# Mutating a minibinder against a DUF6979 family protein

The target was a DUF6979 family protein from Aeromonas, possibly a single domain of it.

Target sequence: MNKTVYGLAAVEAAGLVSFGTKPREAWDMAVKDLSASARAKGCPRSAFIGLCDMGYVRKSKPIVFDVDELGKNARYAIEAVRILKNSSFNYKADKLWHTVIQESDNPEKQHNGQMHVVMALMDARLIDFSRV

Starting binder sequence: SLAFDEEILFVIAKRVMELKDKVPPSKDVRLARRKLILVLVKNLDKVDRGEELDDESFDAFDDIEEFRELAGREEEFRKLRDEIEELRRRQRQ

Backbone model:
């Protein structure tokens, strides 16, 4: 896949969330014109929803306040955003992932679109860093 | 009328998503839709800051030439522009 597919979906979904659509529905609407395999991909979906549920996406309503209540893919995205907040360094998706995963129980794991979601939202200024 | 400006943005956002069902998907159409959504979010930020939308705010939608041409749906895009202009006329009264 071209890595921009999940990034484009994330930006579209975040735009819908800014207008009051709930995160699950916003993601499903954003991916409905993609292939069946892209629509079914859980890693980028969970990353987007987790960021919204923590309130890190513009105008999203926080409903989770402890990152440990989130699934693993959402926690990766949360950690990535926290790294971006605390660093003046210019990250790309692969380096950001390396930083996220290096102290995990499987540091050789590859990301499966969740960092494309994070980077697209960051680049589009759709992350509300005042909430991170 | 900040409430009215917000209503206009919601109408545009709804219409943009409706075009998704009427336009064949492509990378270029998805990119154009992303640009349009970002313009909508930028204008929502103005309203959230208490700034009223002006003619320049709406001109940004006309600058998204790529969406009009790549969508292949000139009539649907024309309907959207006409709806926006009518809402703005009502706003000025």
């Amino acid at each position: 896949m071209n890595k921009t597919v999940y990034g484009l979906a994330a930006v579209e979904a975040a735009g819908l969330v800014s207008f009051g659509t709930k995160p699950r529905e916003a993601w499903d609407m954003a991916v409905k014109d993609l292939s069946a395999s892209a629509r079914a991909k859980g890693c980028p979906r969970s990353a987007f929803i987790g960021l919204c549920d923590m309130g890190y996406v513009r105008k999203s309503k926080p409903i989770v306040f402890d990152v440990d209540e989130l699934g693993k893919n959402a926690r990766y995205a949360i950690e990535a955003v926290r790294i971006l907040k605390n660093s003046s360094f210019n990250y790309k998706a692969d380096k950001l992932w390396h930083t996220v995963i290096q102290e995990s129980d499987n540091p050789e794991k590859q990301h499966n679109g969740q960092m494309h979601v994070v980077m697209a939202l960051m680049d589009a200024r759709l992350i509300d860093f005042s909430r991170v | 009328s900040l409430a009215f400006d917000e209503e206009i943005l919601f109408v545009i956002a709804k219409r943009v998503m409706e075009l998704k069902d009427k336009v064949p998907p492509s990378k270029d159409v998805r990119l154009a839709r992303r640009k349009l959504i970002l313009v909508l979010v930028k204008n929502l930020d103005k309203v959230d800051r208490g700034e009223e939308l002006d003619d320049e705010s709406f001109d940004a939608f006309d600058d998204i030439e790529e969406f009009r041409e790549l969508a292949g749906r000139e009539e649907e895009f024309r309907k959207l522009r006409d709806e926006i202009e009518e809402l703005r006329r009502r706003q000025r009264q």

All structures and binding effects described here were predicted by computer, not measured at the bench.

## 1. Position 25

The first variant changed P to S at position 25, in a binder loop where the proline rested against target D33. It ranked lower, and the starting design remained the incumbent. No reliable binding pose emerged. Proline restricts the backbone, so serine may have loosened the loop.

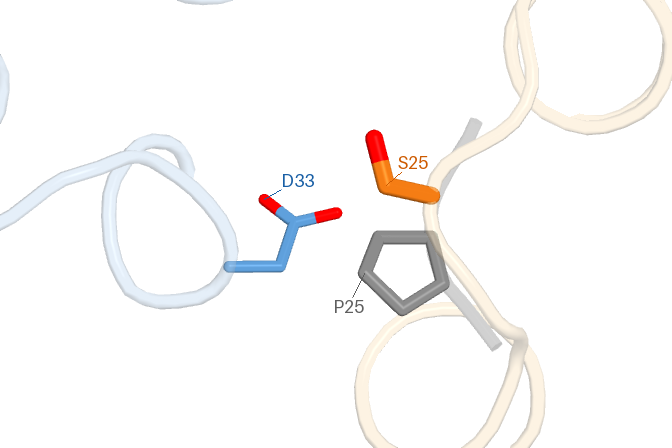
P to S at position 25 beside target D33, overlaid on the earlier pose, with the old side chain gray, the new one orange and target residues blue. Only one of the repeated predictions is pictured each time, with dashes for its possible hydrogen bonds; a bond that most other predictions lack is treated as absent in the text.

## 2. Position 17

The mutation M to E at position 17, in binder helix 1, replaced a methionine lying against target E12 and L16. This variant ranked higher and became the incumbent. The glutamate still touched target L16 but brought its negative charge near target E12. Like charges repel, so the contacts did not explain the gain.

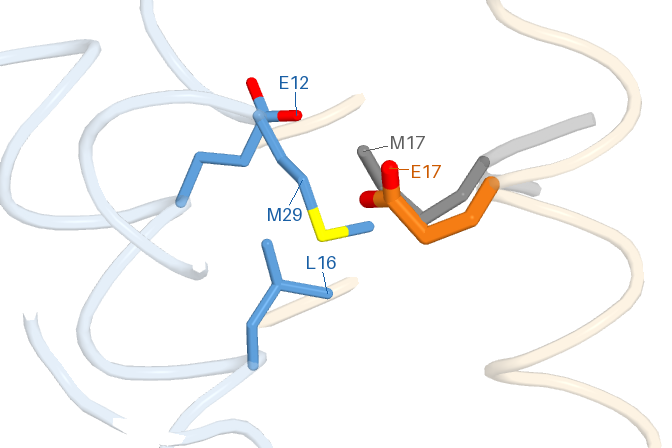
M to E at position 17, with target E12, L16 and M29.

## 3. Positions 30, 33 and 40

Binder helix 2 received R to M at position 30, R to L at position 33 and L to I at position 40. Binder R30 had formed a salt bridge with target D33 and touched target L34, binder R33 had paired with target E12 and D33, and binder L40 had met target F19.

The combination was predicted to be severely damaging, and its placement on the target was uncertain. Removing positive partners for the target's acids was a plausible cause, though no mutation was tested alone.

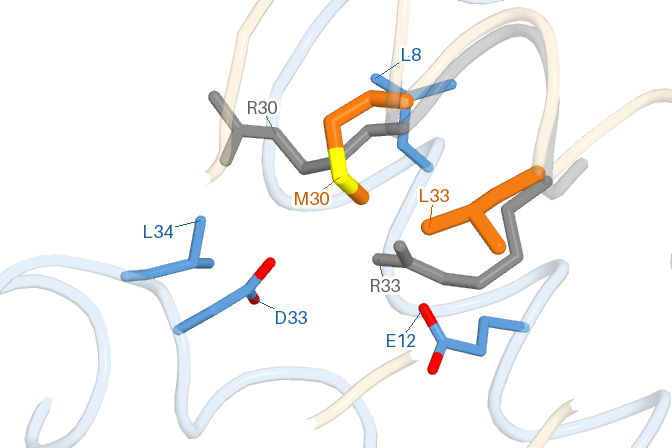
R to M at position 30 and R to L at position 33, overlaid on the earlier pose, with target L8, E12, D33 and L34.

## 4. Position 41

Next came V to L at position 41, where the helix 2 valine only grazed target G15, S18, F19, R58 and L126. The variant ranked far lower and had no dependable pose. Light contact need not mean spare room: the longer leucine may have held the helix away from the target.

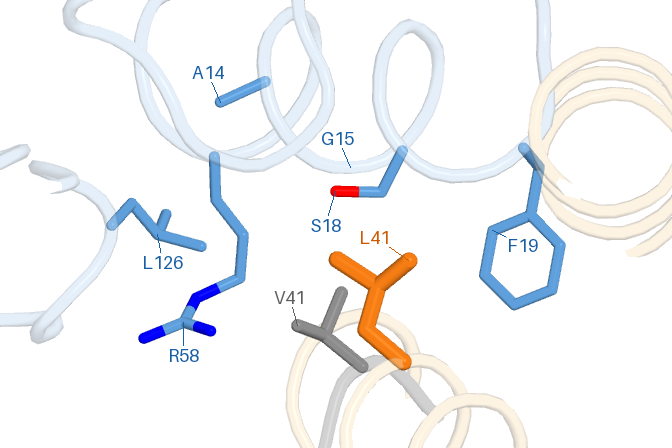
V to L at position 41, overlaid on the earlier pose, with target A14, G15, S18, F19, R58 and L126.

## 5. Position 13

Binder A13, in helix 1, sat against target F19 before the mutation A to Y at position 13. The change was predicted to be damaging. Tyrosine reached both L16 and F19 on the target, but binder L31 lost target L8, and binder R33 lost its packing against target E12 and its salt bridge to target D33. The large ring probably made its contacts by displacing others.

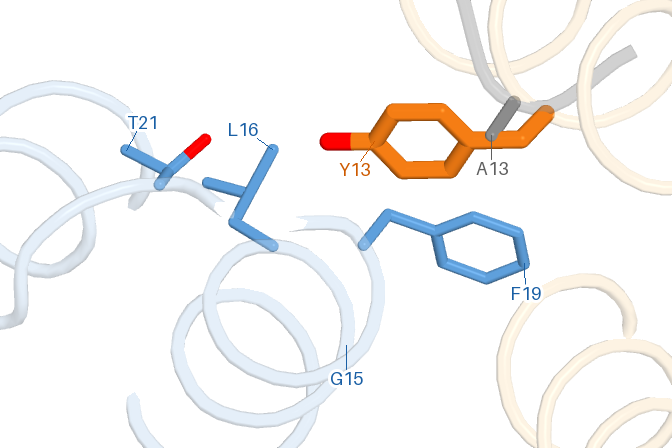
A to Y at position 13, with target G15, L16, F19 and T21.

## 6. Positions 4, 17 and 20

This variant altered helix 1 with F to K at position 4, E to N at position 17 and K to R at position 20. Binder F4 had no persistent target contact, and binder E17 lay by target E12 and L16. Binder K20 had formed salt bridges with target E12 and D33, touched target K32, and hydrogen-bonded to the backbone of target M29 and A30.

The variant ranked higher, and all three mutations were carried forward. Binder K4 made no lasting contact, N17 brushed target L16 and M29, and R20 paired with target E12 while lying against target M29. Binder I37 gained target G15, whereas binder L31 and L44 lost target L8 and S18, respectively. Relief of charge repulsion at position 17 may have helped, but the contributions could not be separated.

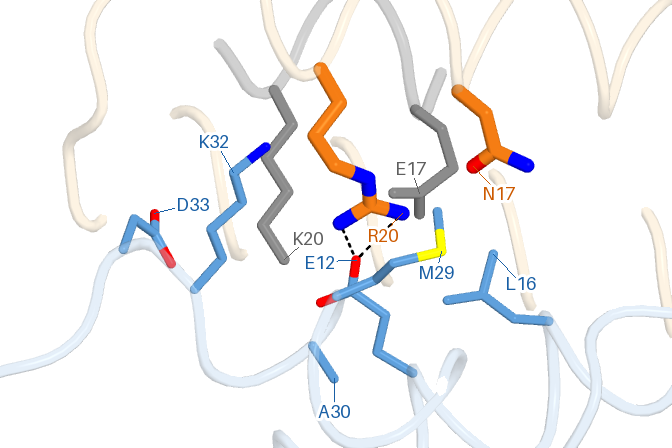
K to R at position 20 and E to N at position 17, with target E12, L16, M29, A30, K32 and D33.

## 7. Position 41

In the new incumbent, binder V41 leaned on target R58. With V to A at position 41, the design ranked lower. Alanine only skimmed target G15, S18 and F19, although binder L44 regained target S18. In this background, the smaller side chain may have given up useful packing.

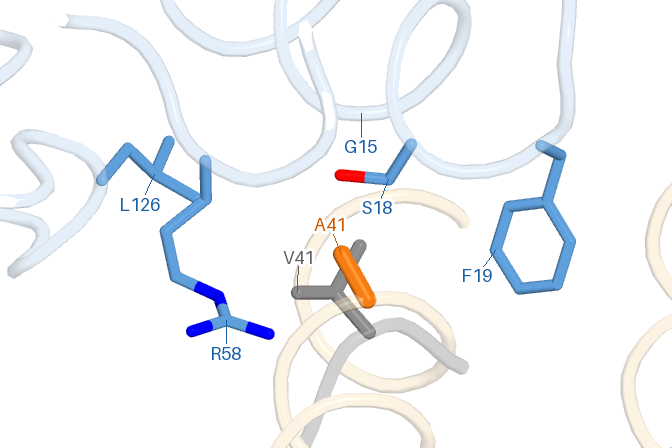
V to A at position 41, with target G15, S18, F19, R58 and L126.

## 8. Position 9

The mutation L to Y at position 9 replaced a helix 1 leucine that contacted target F19. It was predicted to be strongly damaging, leaving no trustworthy pose. A rigid ring with a polar tip may have fitted poorly among the nonpolar side chains gathered around that phenylalanine.

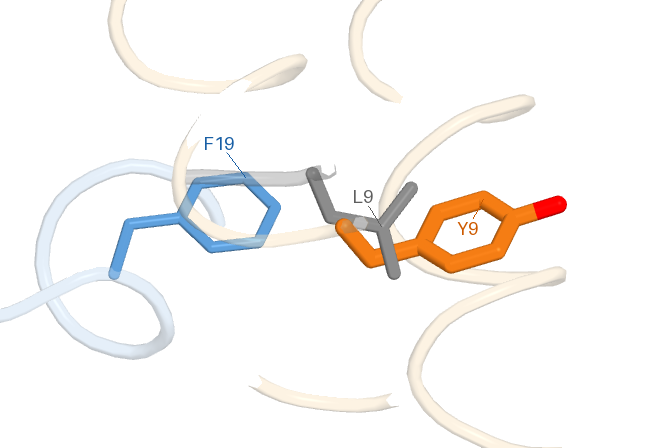
L to Y at position 9, with target F19.

## 9. Positions 37 and 41

Helix 2 was given I to K at position 37 and V to Y at position 41. The isoleucine had covered target E12 and G15, and the valine had touched target R58. The pair ranked far lower, with no well-defined binding arrangement. Burying a charge or adding bulk could each have disrupted the close approach of the helix.

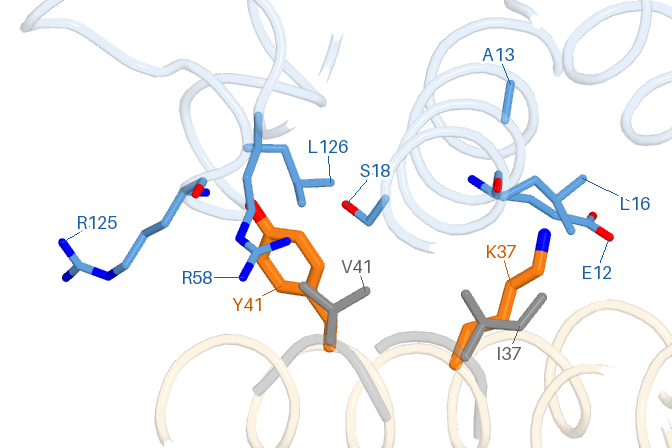
V to Y at position 41 and I to K at position 37, overlaid on the earlier pose, with target E12, A13, L16, S18, R58, R125 and L126.

## 10. Position 44

Binder L44, further along helix 2, lay against target F19. The mutation L to F at position 44 was predicted to be highly damaging, and the binder could not be placed reliably. Both residues are hydrophobic, so the likelier problem was the ring's size and shape.

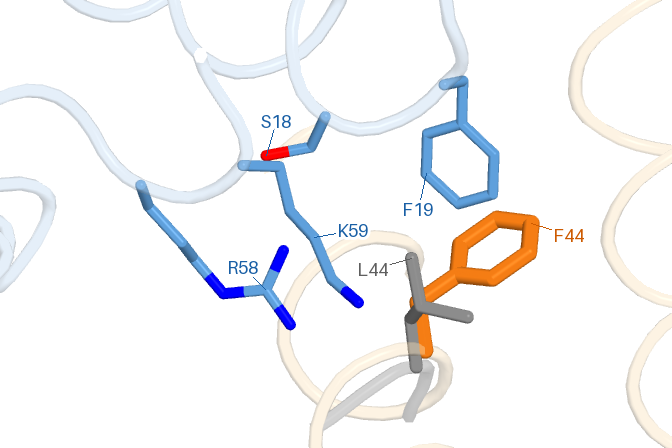
L to F at position 44, overlaid on the earlier pose, with target S18, F19, R58 and K59.

## 11. Positions 34 and 41

Here R to Y at position 34 accompanied V to A at position 41. Binder R34, in helix 2, had touched target L8, formed a salt bridge with target E12 and hydrogen-bonded to the backbone of target A30. Binder V41 had contacted target R58.

The variant ranked far lower and lacked a credible pose. The alanine alone had been less harmful in variant 7, which implicated the tyrosine, probably because it could not replace arginine's charge and hydrogen bonding.

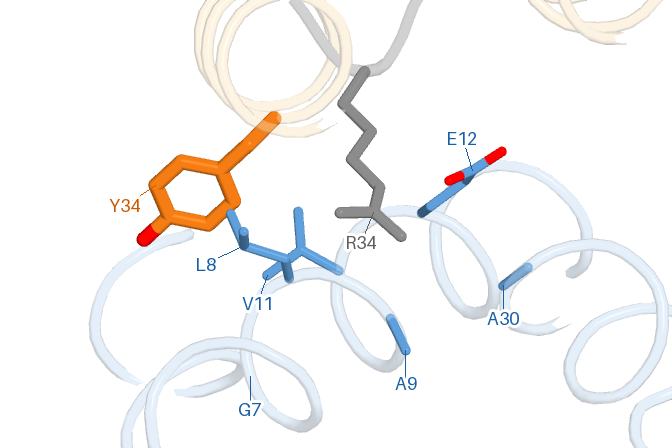
R to Y at position 34, with target G7, L8, A9, V11, E12 and A30.

## 12. Positions 13 and 41

This variant combined A to V at position 13 with V to A at position 41, where the old residues touched target F19 and R58, respectively. Together they were predicted to be advantageous, and both entered the incumbent.

Binder V13 kept the contact with target F19, while binder A41 lightly touched target G15, S18 and F19. Binder K42 gained a hydrogen bond to the backbone of target A124, and binder L44 regained target S18. Only V13 distinguished this design from variant 7, so valine helped in the presence of A41, perhaps by filling space without tyrosine's crowding. Whether it needed A41 was untested.

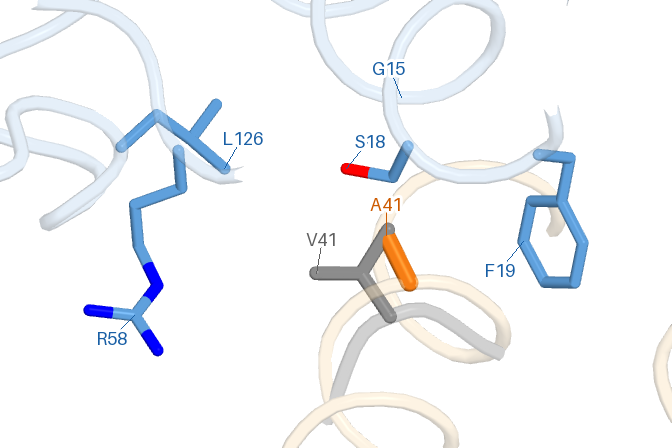
V to A at position 41, with target G15, S18, F19, R58 and L126.

## 13. Position 74

The mutation E to D at position 74 shortened a binder loop residue that had no regular contact with the target. The variant ranked higher and took over as incumbent. Aspartate made no such contact either, so the interface offered no explanation.

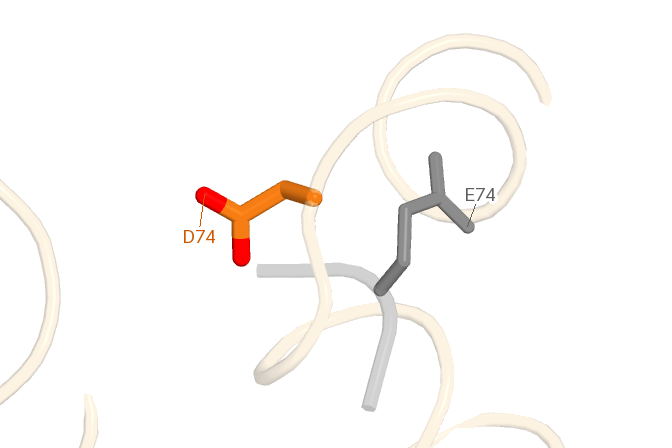
E to D at position 74, with the old binder overlaid on the new pose and no target residue near enough to show.

## 14. Position 62

Binder D62, in helix 3, had no sustained target contact. Changing D to L at position 62 was predicted to be very damaging, and no convincing pose was found. No lost target contact at this position accounted for that, although replacing a charged residue with a greasy one could have disturbed the binder's own fold.

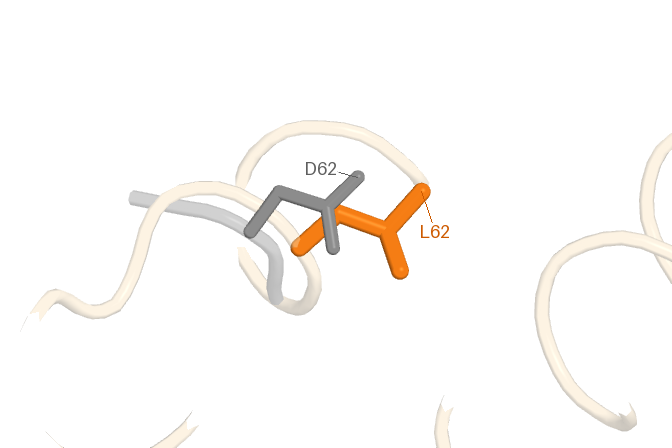
D to L at position 62, overlaid on the earlier pose, with no target residue near enough to show.

## 15. Position 25

The mutation P to S at position 25 recurred in the updated incumbent, whose proline still touched target D33. Once more it ranked lower. Serine kept that contact and hydrogen-bonded to the aspartate, but the salt bridges from binder R30 to target D33 and from binder D48 to target R58 disappeared. As in variant 1, loop rigidity may have been the more valuable property.

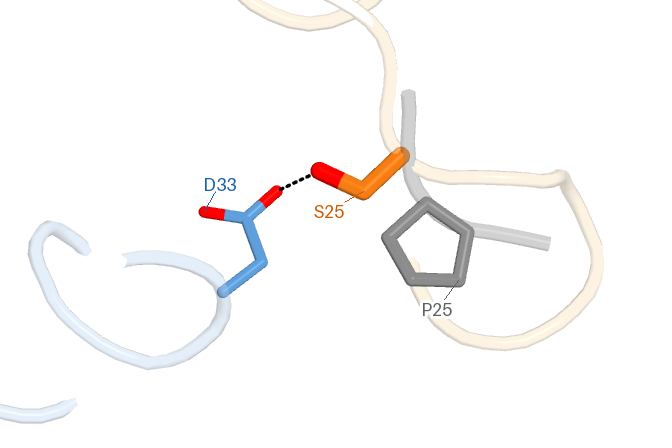
P to S at position 25, with target D33.

## 16. Position 20

Binder R20 paired with target E12, lay along target M29 and hydrogen-bonded to its backbone. After R to W at position 20, the design ranked far lower.

Tryptophan found no stable contact. Binder R30 lost its salt bridge to target D33, binder I37 and L44 lost target E12 and S18, respectively, and binder R49 came near the like-charged target R58. Losing this positive anchor apparently unsettled the wider interface.

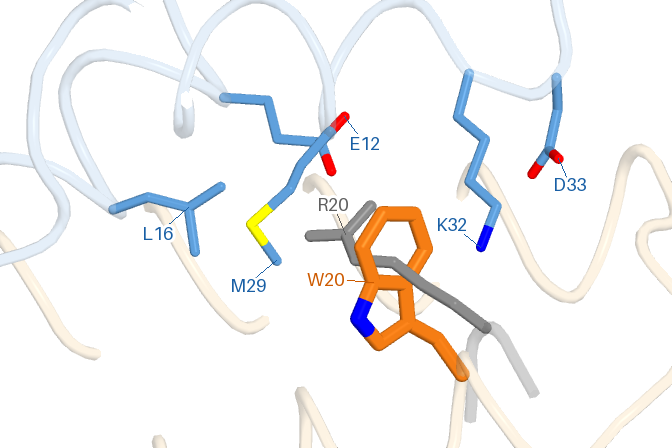
R to W at position 20, with target E12, L16, M29, K32 and D33.

## 17. Positions 13, 20 and 37

The mutations were V to L at position 13, R to K at position 20 and I to F at position 37. Binder V13 had touched target F19, R20 had engaged target E12 and M29, and I37 had covered target E12, G15 and L16.

The set was predicted to be severely damaging, with the pose left unresolved. Lysine had served at position 20 in earlier incumbents, so crowding at 13 or 37 seemed likelier, though neither was isolated.

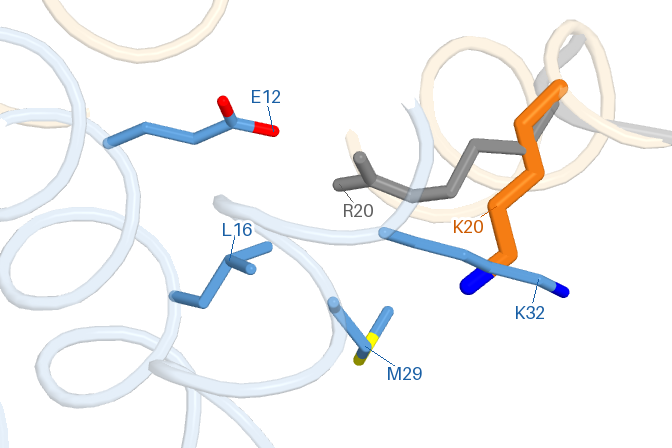
R to K at position 20, overlaid on the earlier pose, with target E12, L16, M29 and K32.

## 18. Position 44

By now binder L44 contacted target S18, F19 and K59. The variant with L to W at position 44 ranked far lower. The binder adopted a different pose, with tryptophan against target P62 and F65. Together with variant 10, this suggested that the original site could not accommodate an aromatic ring.

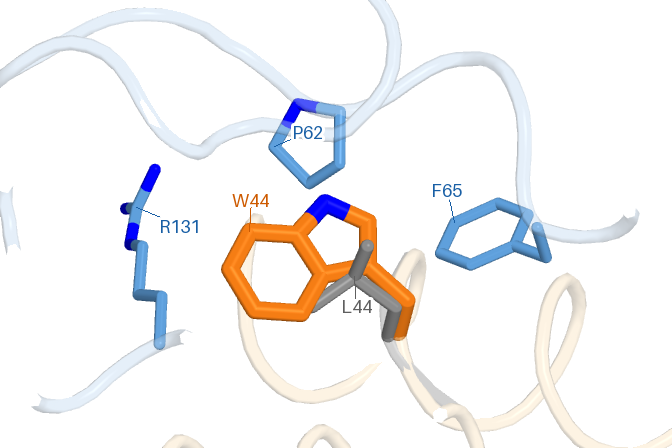
L to W at position 44, with the old binder overlaid on the new pose and target P62, F65 and R131.

## 19. Position 42

In the incumbent, binder K42 on helix 2 no longer held a consistent target contact. The mutation K to Y at position 42 was predicted to be advantageous and was kept. Tyrosine hydrogen-bonded to the backbone of target A124, a contact its stiffer side chain may have maintained more readily than lysine.

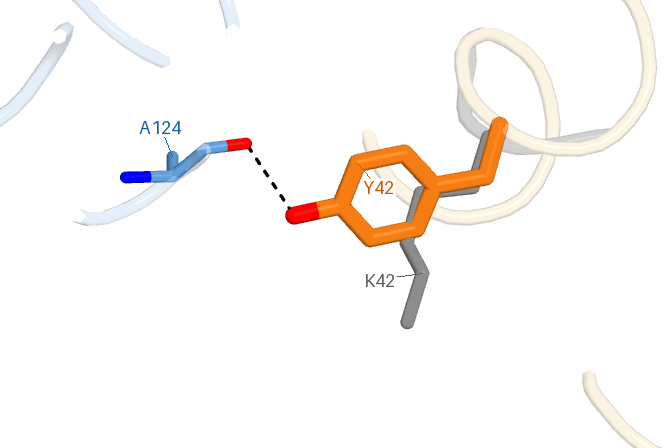
K to Y at position 42, with target A124.

## What the predictions favor

Variant 19 was the best design overall. It ranked far higher than the start and had a confidently predicted interface. Its new residues were K4, V13, N17, R20, A41, Y42 and D74.

Final binder sequence: SLAKDEEILFVIVKRVNELRDKVPPSKDVRLARRKLILVLAYNLDKVDRGEELDDESFDAFDDIEEFRELAGRDEEFRKLRDEIEELRRRQRQ

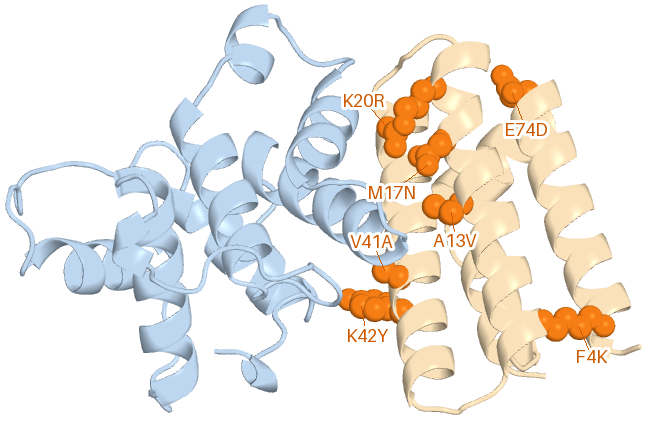
The final complex, with the target pale blue, the binder pale orange and side chains that differ from the start as orange spheres.

The predictions favored aliphatic side chains around target F19, supplied by binder L9, V13, L40 and L44 alongside the aromatic F10. Binder I37 covered target E12, G15 and L16, and binder L38 met target V11 and L126. Position 41 suited a small residue: valine, or alanine when accompanied by V13.

Complementary charges flanked this core. Binder R20, R30, R33 and R34 engaged the acidic patch of target E12 and D33, while binder D45 and D48 paired with target R58 and K59, though these binder acids were never mutated. The best design also had a neutral polar residue at 17, proline at 25 and a tyrosine at 42 reaching the target backbone.

The predictions argued against aromatic rings at binder positions 9, 13 and 44, anything larger than valine at 41, and removing the positive charges facing the acidic patch. They also disfavored serine at 25 and leucine at 62, even though the latter position made no steady contact with the target.